Design review of a minibinder against an ADP-ribosylglycohydrolase family protein

The binder covered a mostly helical surface of an ADP-ribosylglycohydrolase family protein from Desulfovibrio aminophilus, where aromatic and aliphatic side chains lay beside a cluster of charged ones. All structures here were computed, and every judgment about binding rested on a predicted score rather than a measurement.

Target sequence: MYGAIIGDLAGSQYERHNYLSTDFPLLDERSFFTDDTVLTVATAEAMLTDRDFAAAYRKWAGKYPGRGYGPMFRLWAGNPDMGPYGSPGNGAAMRVSPIPFLMRGGGVWDMIVMAGSSAKVTHNSKEGEDCAAYLAMTIWFCLHGEDGLGLWRPLEPVSEL

Starting binder, 93 residues: DKELKRLTDEFMKHFKKVANKKKPTRQDYFNLFFSLFRVMRELESIREKQGKDVYHKELNKFFDEVFNDKDFSKLPKELQKLLKDVYKLYANQ

A model of the two together, with the target as the first chain:
């Protein structure tokens, strides 16, 4: 299931970008299929499977090397024993979008915590985690319309422990 | 902890805005939950650096301030319940 969803998303983005860029080189999909795209797909796969974000990011970066990954990310992805490197950048936010979408039916707090967890595996700084949580919350609020009724969904009788 | 105090004060600001406004906006709720996230992350950092006993002490101190504030009962009932459920979840760690 997740492979078909991931392939469909990547294919649609690639075709649309190529079709719209008549003045650009048309031959290199790397211009339109970046590390942000790869890691967003990895976030989606993790959410649909075991929520092991670190494993998903390493696996997918290995499948698609050379897509513009930063130097610390490349080091981390290639070294399974390396822990998070505390980046203050926005890279974790750029891959967060599947979380508010896939969790839109649940409570806002569970979603925010999950977004922070996805960032923490590389960007375990205040700035990196804040950026990811902030963007995830922005998407969440857009998805829930003007009254925001999803804000109060409890962690719920089944989630009390 | 100087950072936890700063983040707590920021959360309490948004808490009181939501409690005392007739119709809090979506931005008011956004700011409330984002500031709560930052408090809870700082508490987790305290747990990692200073241990479980210090964590529980600071966690209880934060939520005692929230639950004992005179404005707590002014929050929507569902939000009151959510804050209590968050406390229960984090207290069991």
């Amino acid at each position: 299931m997740y492979g078909a969803i991931i392939g469909d998303l990547a294919g649609s983005q690639y075709e649309r970008h190529n079709y719209l860029s008549t003045d650009f080189p048309l031959l290199d999909e790397r211009s339109f299929f970046t590390d942000d795209t790869v890691l967003t797909v990895a976030t989606a796969e993790a959410m649909l499977t075991d929520r092991d974000f670190a494993a998903a990011y390493r696996k997918w970066a290995g499948k698609y090397p050379g897509r513009g990954y930063g130097p610390m990310f490349r080091l981390w992805a290639g070294n399974p024993d390396m822990g998070p490197y505390g980046s203050p950048g926005n890279g974790a936010a750029m891959r967060v979008s599947p979380i508010p979408f896939l969790m839109r039916g649940g409570g806002v707090w569970d979603m925010i915590v999950m977004a922070g967890s996805s960032a923490k595996v590389t960007h375990n700084s205040k700035e990196g985690e804040d950026c990811a949580a902030y963007l995830a919350m922005t998407i969440w609020f857009c998805l829930h319309g003007e009254d925001g009724l999803g804000l109060w969904r409890p962690l719920e009788p089944v989630s009390e422990l | 902890d100087k950072e936890l105090k700063r983040l707590t004060d920021e959360f309490m600001k948004h808490f009181k805005k939501v409690a005392n406004k007739k119709k809090p906006t979506r931005q008011d709720y956004f700011n409330l939950f984002f500031s709560l996230f930052r408090v809870m992350r700082e508490l987790e950092s305290i747990r990692e650096k200073q241990g479980k006993d210090v964590y529980h002490k600071e966690l209880n101190k934060f939520f005692d301030e929230v639950f004992n504030d005179k404005d707590f009962s002014k929050l929507p009932k569902e939000l009151q319940k959510l804050l209590k459920d968050v406390y229960k979840l984090y207290a069991n760690q």

The binder's second helix supplied most of the starting contacts, running from target F141 past Y134 and W109 to the charged K120, K126, E129 and D130. Its fourth helix lay against target W109, W152 and L155. Each mutant was compared with the parent sequence, meaning the best design up to that point.

E10D, in the binder's first helix, left the score about level and was not kept. Neither glutamate nor the shorter aspartate held a lasting contact with the target, and the charge stayed the same.

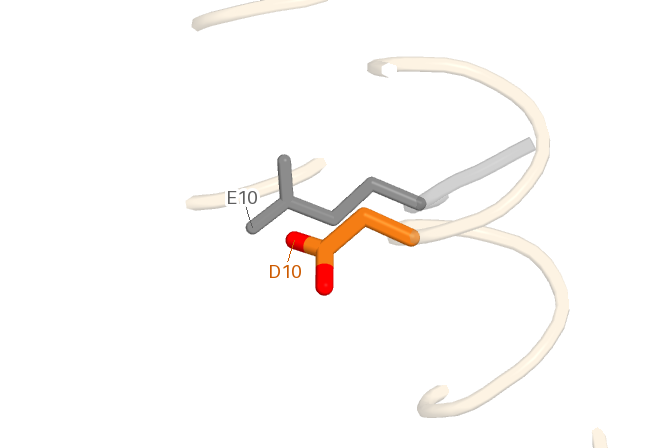
E10D is shown with the old side chain in gray and the new one in orange; target residues, blue in close-ups, are too distant to be drawn here. Dashes in these pictures mark polar contacts in a single prediction; the text counts only contacts that most of the models share.

R26Q, in the second helix, scored much like the parent sequence, which was retained. Arginine had hydrogen-bonded to the backbone of target F141 and G145 and rested against F141 and E146. Glutamine preserved all of this except the E146 contact, suggesting that a neutral hydrogen-bond donor could serve here.

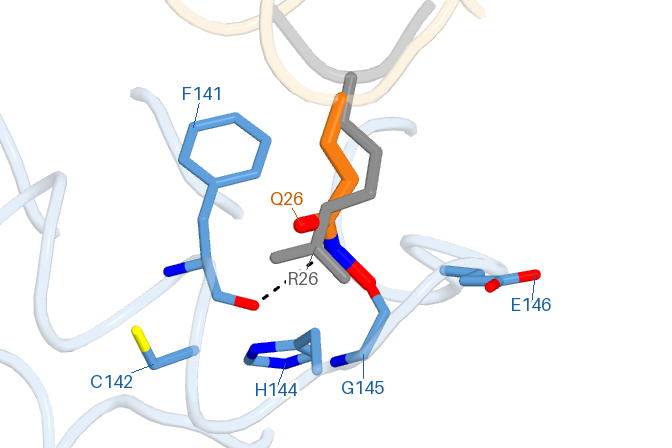
R26Q is shown with target F141, H144, G145 and E146.

The R38N mutant was far inferior by the score and was discarded. Binder R38 had formed a salt bridge with target D130, and with asparagine the binder could no longer be placed reliably. A short, neutral amide probably could not replace the long, charged side chain, although there were no dependable new contacts to examine.

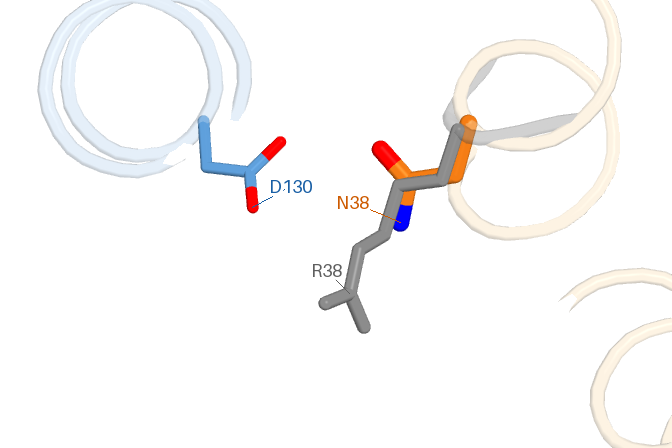
R38N is overlaid on the pose of the parent sequence, beside target D130.

F37R proved superior by the score and entered the parent sequence. Phenylalanine had lain against target W109, I112, G116, E129 and A133, where the hydrophobic surface met the acidic one. Arginine kept these contacts apart from G116 and added salt bridges to target E129 and D130. It seemed to suit this boundary by offering a hydrocarbon stem to one side and a positive tip to the other. Binder R41 also shifted, moving its salt bridge from target D130 to E129 and its backbone hydrogen bond from target K126 to N124.

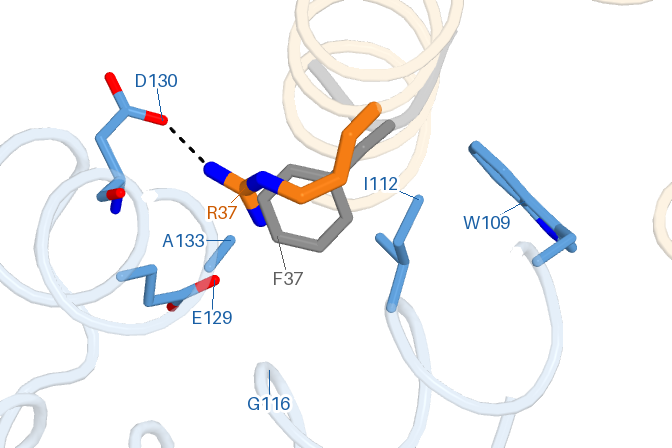
F37R is shown among target W109, I112, G116, E129, D130 and A133.

With R41K, the design became markedly inferior by the score, so arginine stayed. Binder R41 had hydrogen-bonded to the backbone of target N124 while lying along S125, K126 and E129. Lysine retained the E129 salt bridge but lost the hydrogen bond and packing, and its charge sat near the likewise positive target K120. Charge alone was apparently insufficient without arginine's broad guanidinium group.

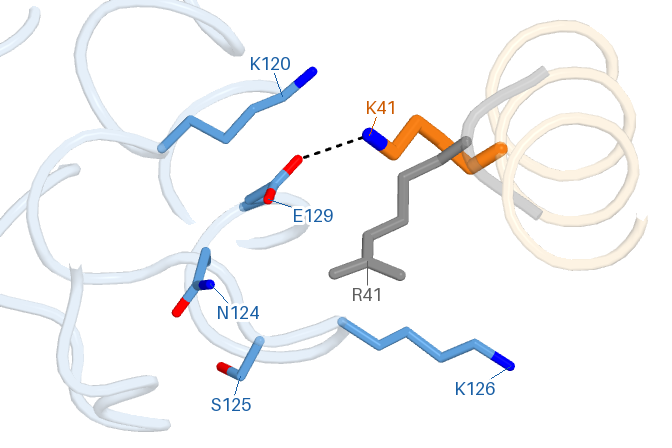
R41K is shown with target K120, N124, S125, K126 and E129.

R26K came out superior by the score and was carried forward alongside F37R. In this parent sequence, binder R26 had engaged only target F141, through packing and a backbone hydrogen bond. Lysine kept both, bonded to the backbone of target H144 as well, and touched E146 and L149. Binder Y29 and P76 also picked up contacts with target L149 and W152, respectively. A closer fit against this target loop may have accounted for the gain.

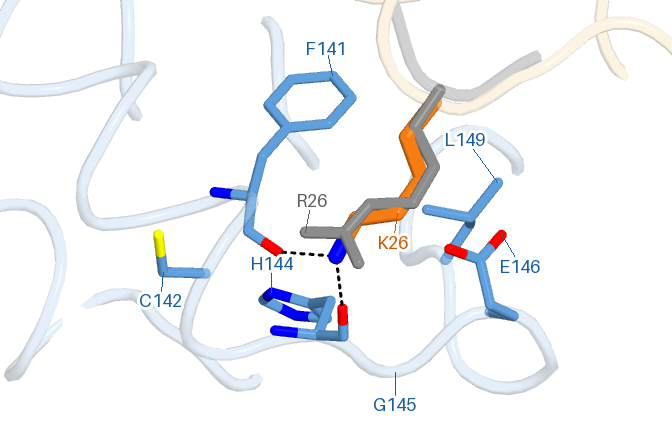
R26K is shown beside target F141, H144, E146 and L149.

K26Q made no clear difference to the score, and lysine remained. Glutamine bonded to the backbone of target F141 and G145 instead of F141 and H144, and gave up the contacts with E146 and L149. It had now matched both arginine and lysine, in different backgrounds, so the evidence for a strict preference among these donors was limited.

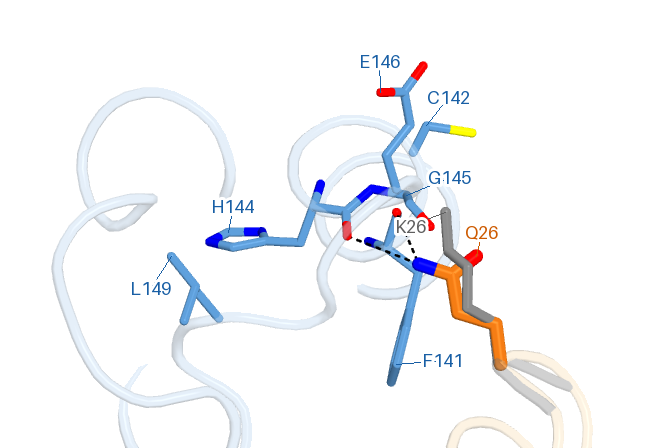
K26Q is shown with target F141, H144, G145, E146 and L149.

By the score, R41Y was greatly inferior, and it was dropped. The modelling found no trustworthy arrangement for the complex. Tyrosine could not reproduce arginine's salt bridge to target E129, and its rigid ring was presumably ill suited to reaching the N124 backbone. Together with R41K, this pointed to a need for both the charge and the shape of arginine.

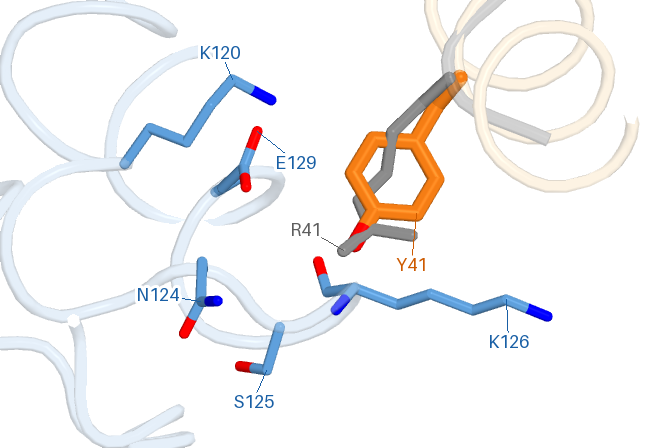
R41Y is shown near target K120, N124, S125, K126 and E129.

F34R was inferior by a wide margin in the score and was not adopted. Binder F34 had rested on target D130, Y134 and M137, whereas the mutant's placement was uncertain. Although D130 offered a possible partner for arginine, the ring's packing against Y134 and M137 probably mattered more. The replacement that had helped at binder position 37 did not transfer one helical turn away.

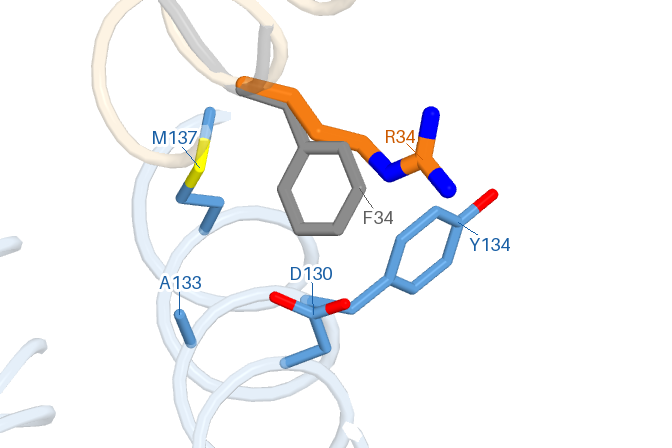
F34R is overlaid on the pose of the parent sequence, with target D130, A133, Y134 and M137.

R41K, now tested with binder K26 in place, was again far inferior by the score and was rejected. Lysine still paired with target E129, but lost the N124 backbone bond and the packing along K126 and E129, and again approached K120. New contacts from binder L89 to target L155 and V158 did not compensate.

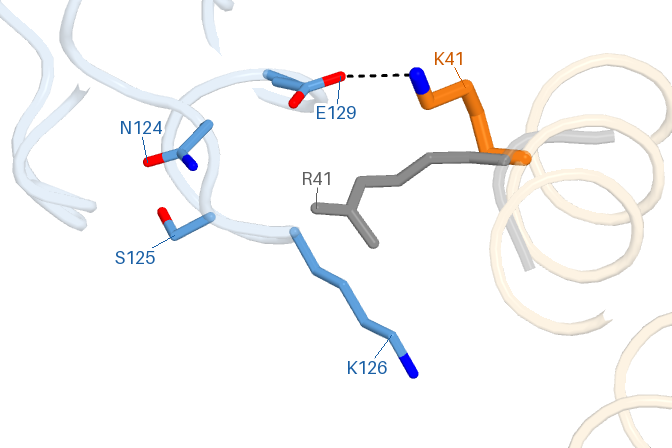
R41K is shown alongside target N124, S125, K126 and E129.

The reversion R37F was inferior by the score, leaving arginine in the parent sequence. Phenylalanine recovered its original packing, including target G116, but gave up the salt bridge to D130. Binder R41 returned to the backbone of target K126, losing its N124 hydrogen bond and E129 salt bridge. This supported the idea that binder R37 helped both directly and by influencing where R41 sat.

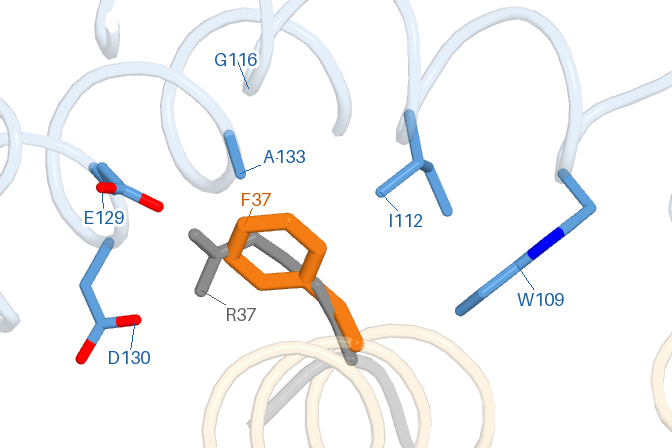
R37F is shown among target W109, I112, G116, E129, D130 and A133.

F30Y gave a design that was much inferior by the score, and phenylalanine was retained. Both rings lay against target Y134, M137 and F141, and tyrosine even added a hydrogen bond to the Y134 backbone. However, binder K26 lost its packing against target F141, and binder Y29 lost target L149. Burying a polar hydroxyl may have disturbed a snug hydrophobic site, but the contacts did not fully explain so large a drop.

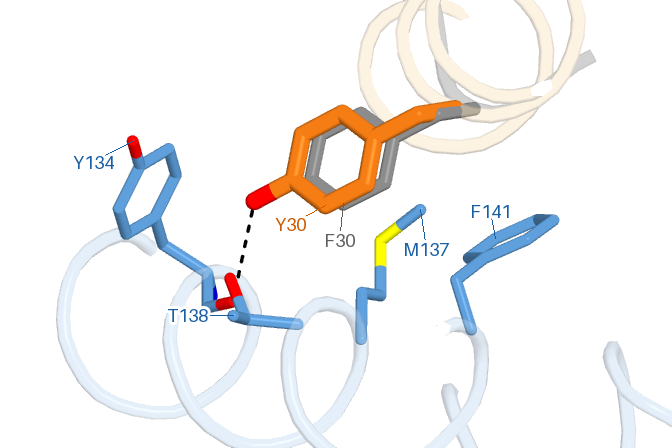
F30Y is shown with target Y134, M137, T138 and F141.

The score ranked M40Y as inferior, so methionine stayed. Either side chain touched target W109, but with tyrosine, binder F33 lost its own W109 contact and binder R37 came near the positive target K120. The bulkier, stiffer side chain may have displaced its neighbours without gaining a new partner.

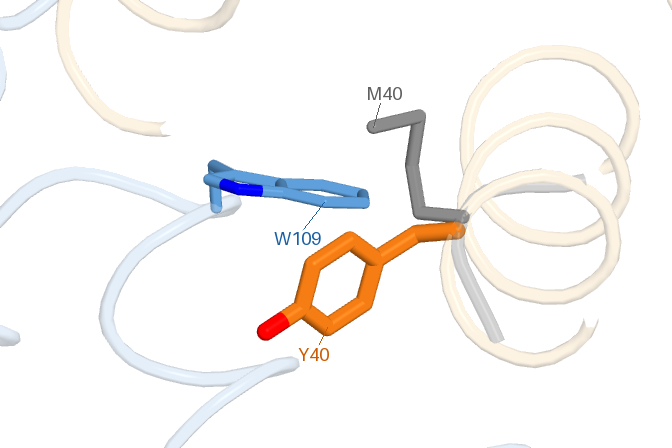
M40Y is shown next to target W109.

F33L was roughly equal to the parent sequence by the score and was not taken up. Phenylalanine had contacted target V108, W109 and L151, while leucine contacted V108 and F141. The position appeared to tolerate a smaller hydrophobic residue. The salt bridge from binder E3 to target K126 also disappeared, without an evident net cost.

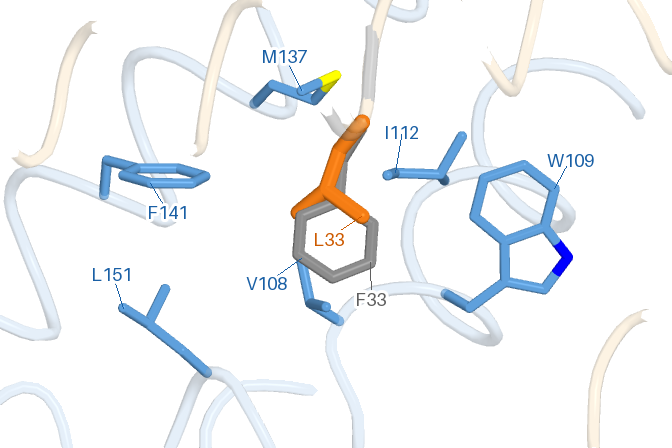
F33L is shown with target V108, W109, F141 and L151.

F30H was far inferior by the score and was set aside. Where phenylalanine had nestled against target Y134, M137 and F141, histidine left the complex without a reliable predicted geometry. As with tyrosine, a more polar ring fared poorly, suggesting that being aromatic was not enough for this site.

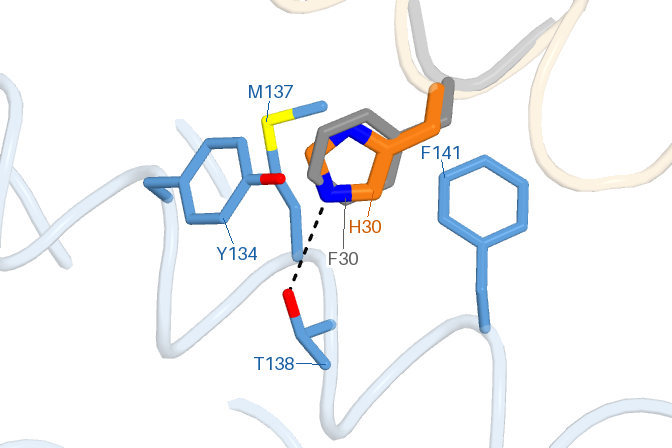
F30H is shown beside target Y134, M137, T138 and F141.

The charge reversal R38E was inferior by the score, and the parent sequence stood. Arginine's salt bridge to target D130 gave way to two negative charges in close proximity, although glutamate found a new partner in target K126. That pairing might explain why the penalty was milder than for neutral asparagine, but the two mutants came from different parent sequences.

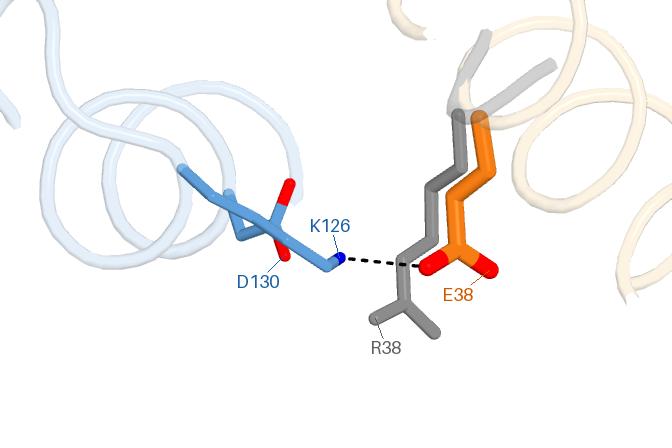
R38E is shown with target K126 and D130.

L89Q, in the fourth helix, was superior by the score and was kept. Leucine had touched target L161, whereas glutamine made no persistent target contact, and binder F33 lost its contact with target W109. A polar residue may have suited this peripheral position, but the contacts did not explain the gain.

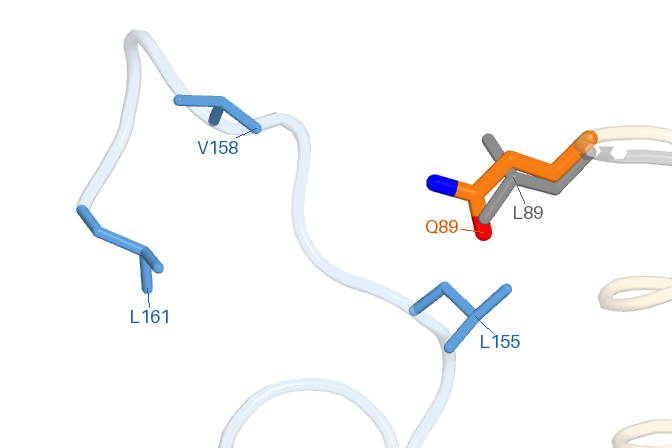
L89Q is shown near target L155, V158 and L161.

The best design overall was R26K+F37R+L89Q. It was far superior to the starting binder by the score, and its interface was predicted with confidence.

Final binder sequence: DKELKRLTDEFMKHFKKVANKKKPTKQDYFNLFFSLRRVMRELESIREKQGKDVYHKELNKFFDEVFNDKDFSKLPKELQKLLKDVYKQYANQ

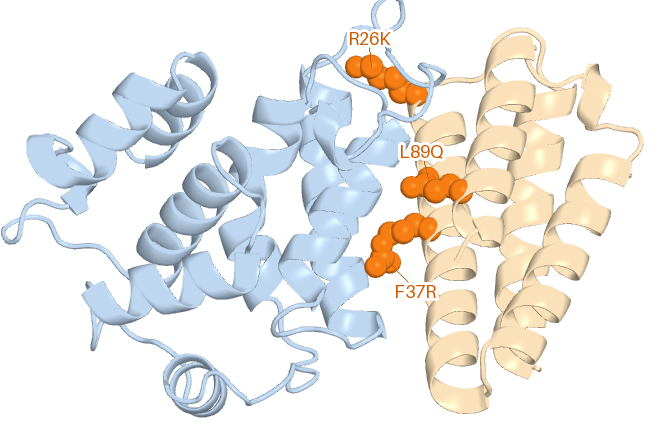
The whole final complex is shown with the target in pale blue, the binder in pale orange and the side chains of R26K+F37R+L89Q as orange spheres.

The predictions favored a binder whose second helix presented arginines to the target's acidic patch and phenylalanines to the hydrophobic surface beside it. Binder R37, R38 and R41 paired with target E129 and D130, with R41 also reaching the N124 backbone. Binder F30 and F34 covered target Y134 and M137, and F30 extended to F141. Around this core, the predictions favored a hydrogen-bond donor such as lysine or glutamine at binder position 26, methionine over tyrosine at 40, and glutamine over leucine at 89, while accepting either phenylalanine or leucine at 33. The replacements to avoid, on this computed evidence, were more polar rings at 30, arginine at 34, and those removing arginine from 37, 38 or 41, including the seemingly conservative lysine at 41.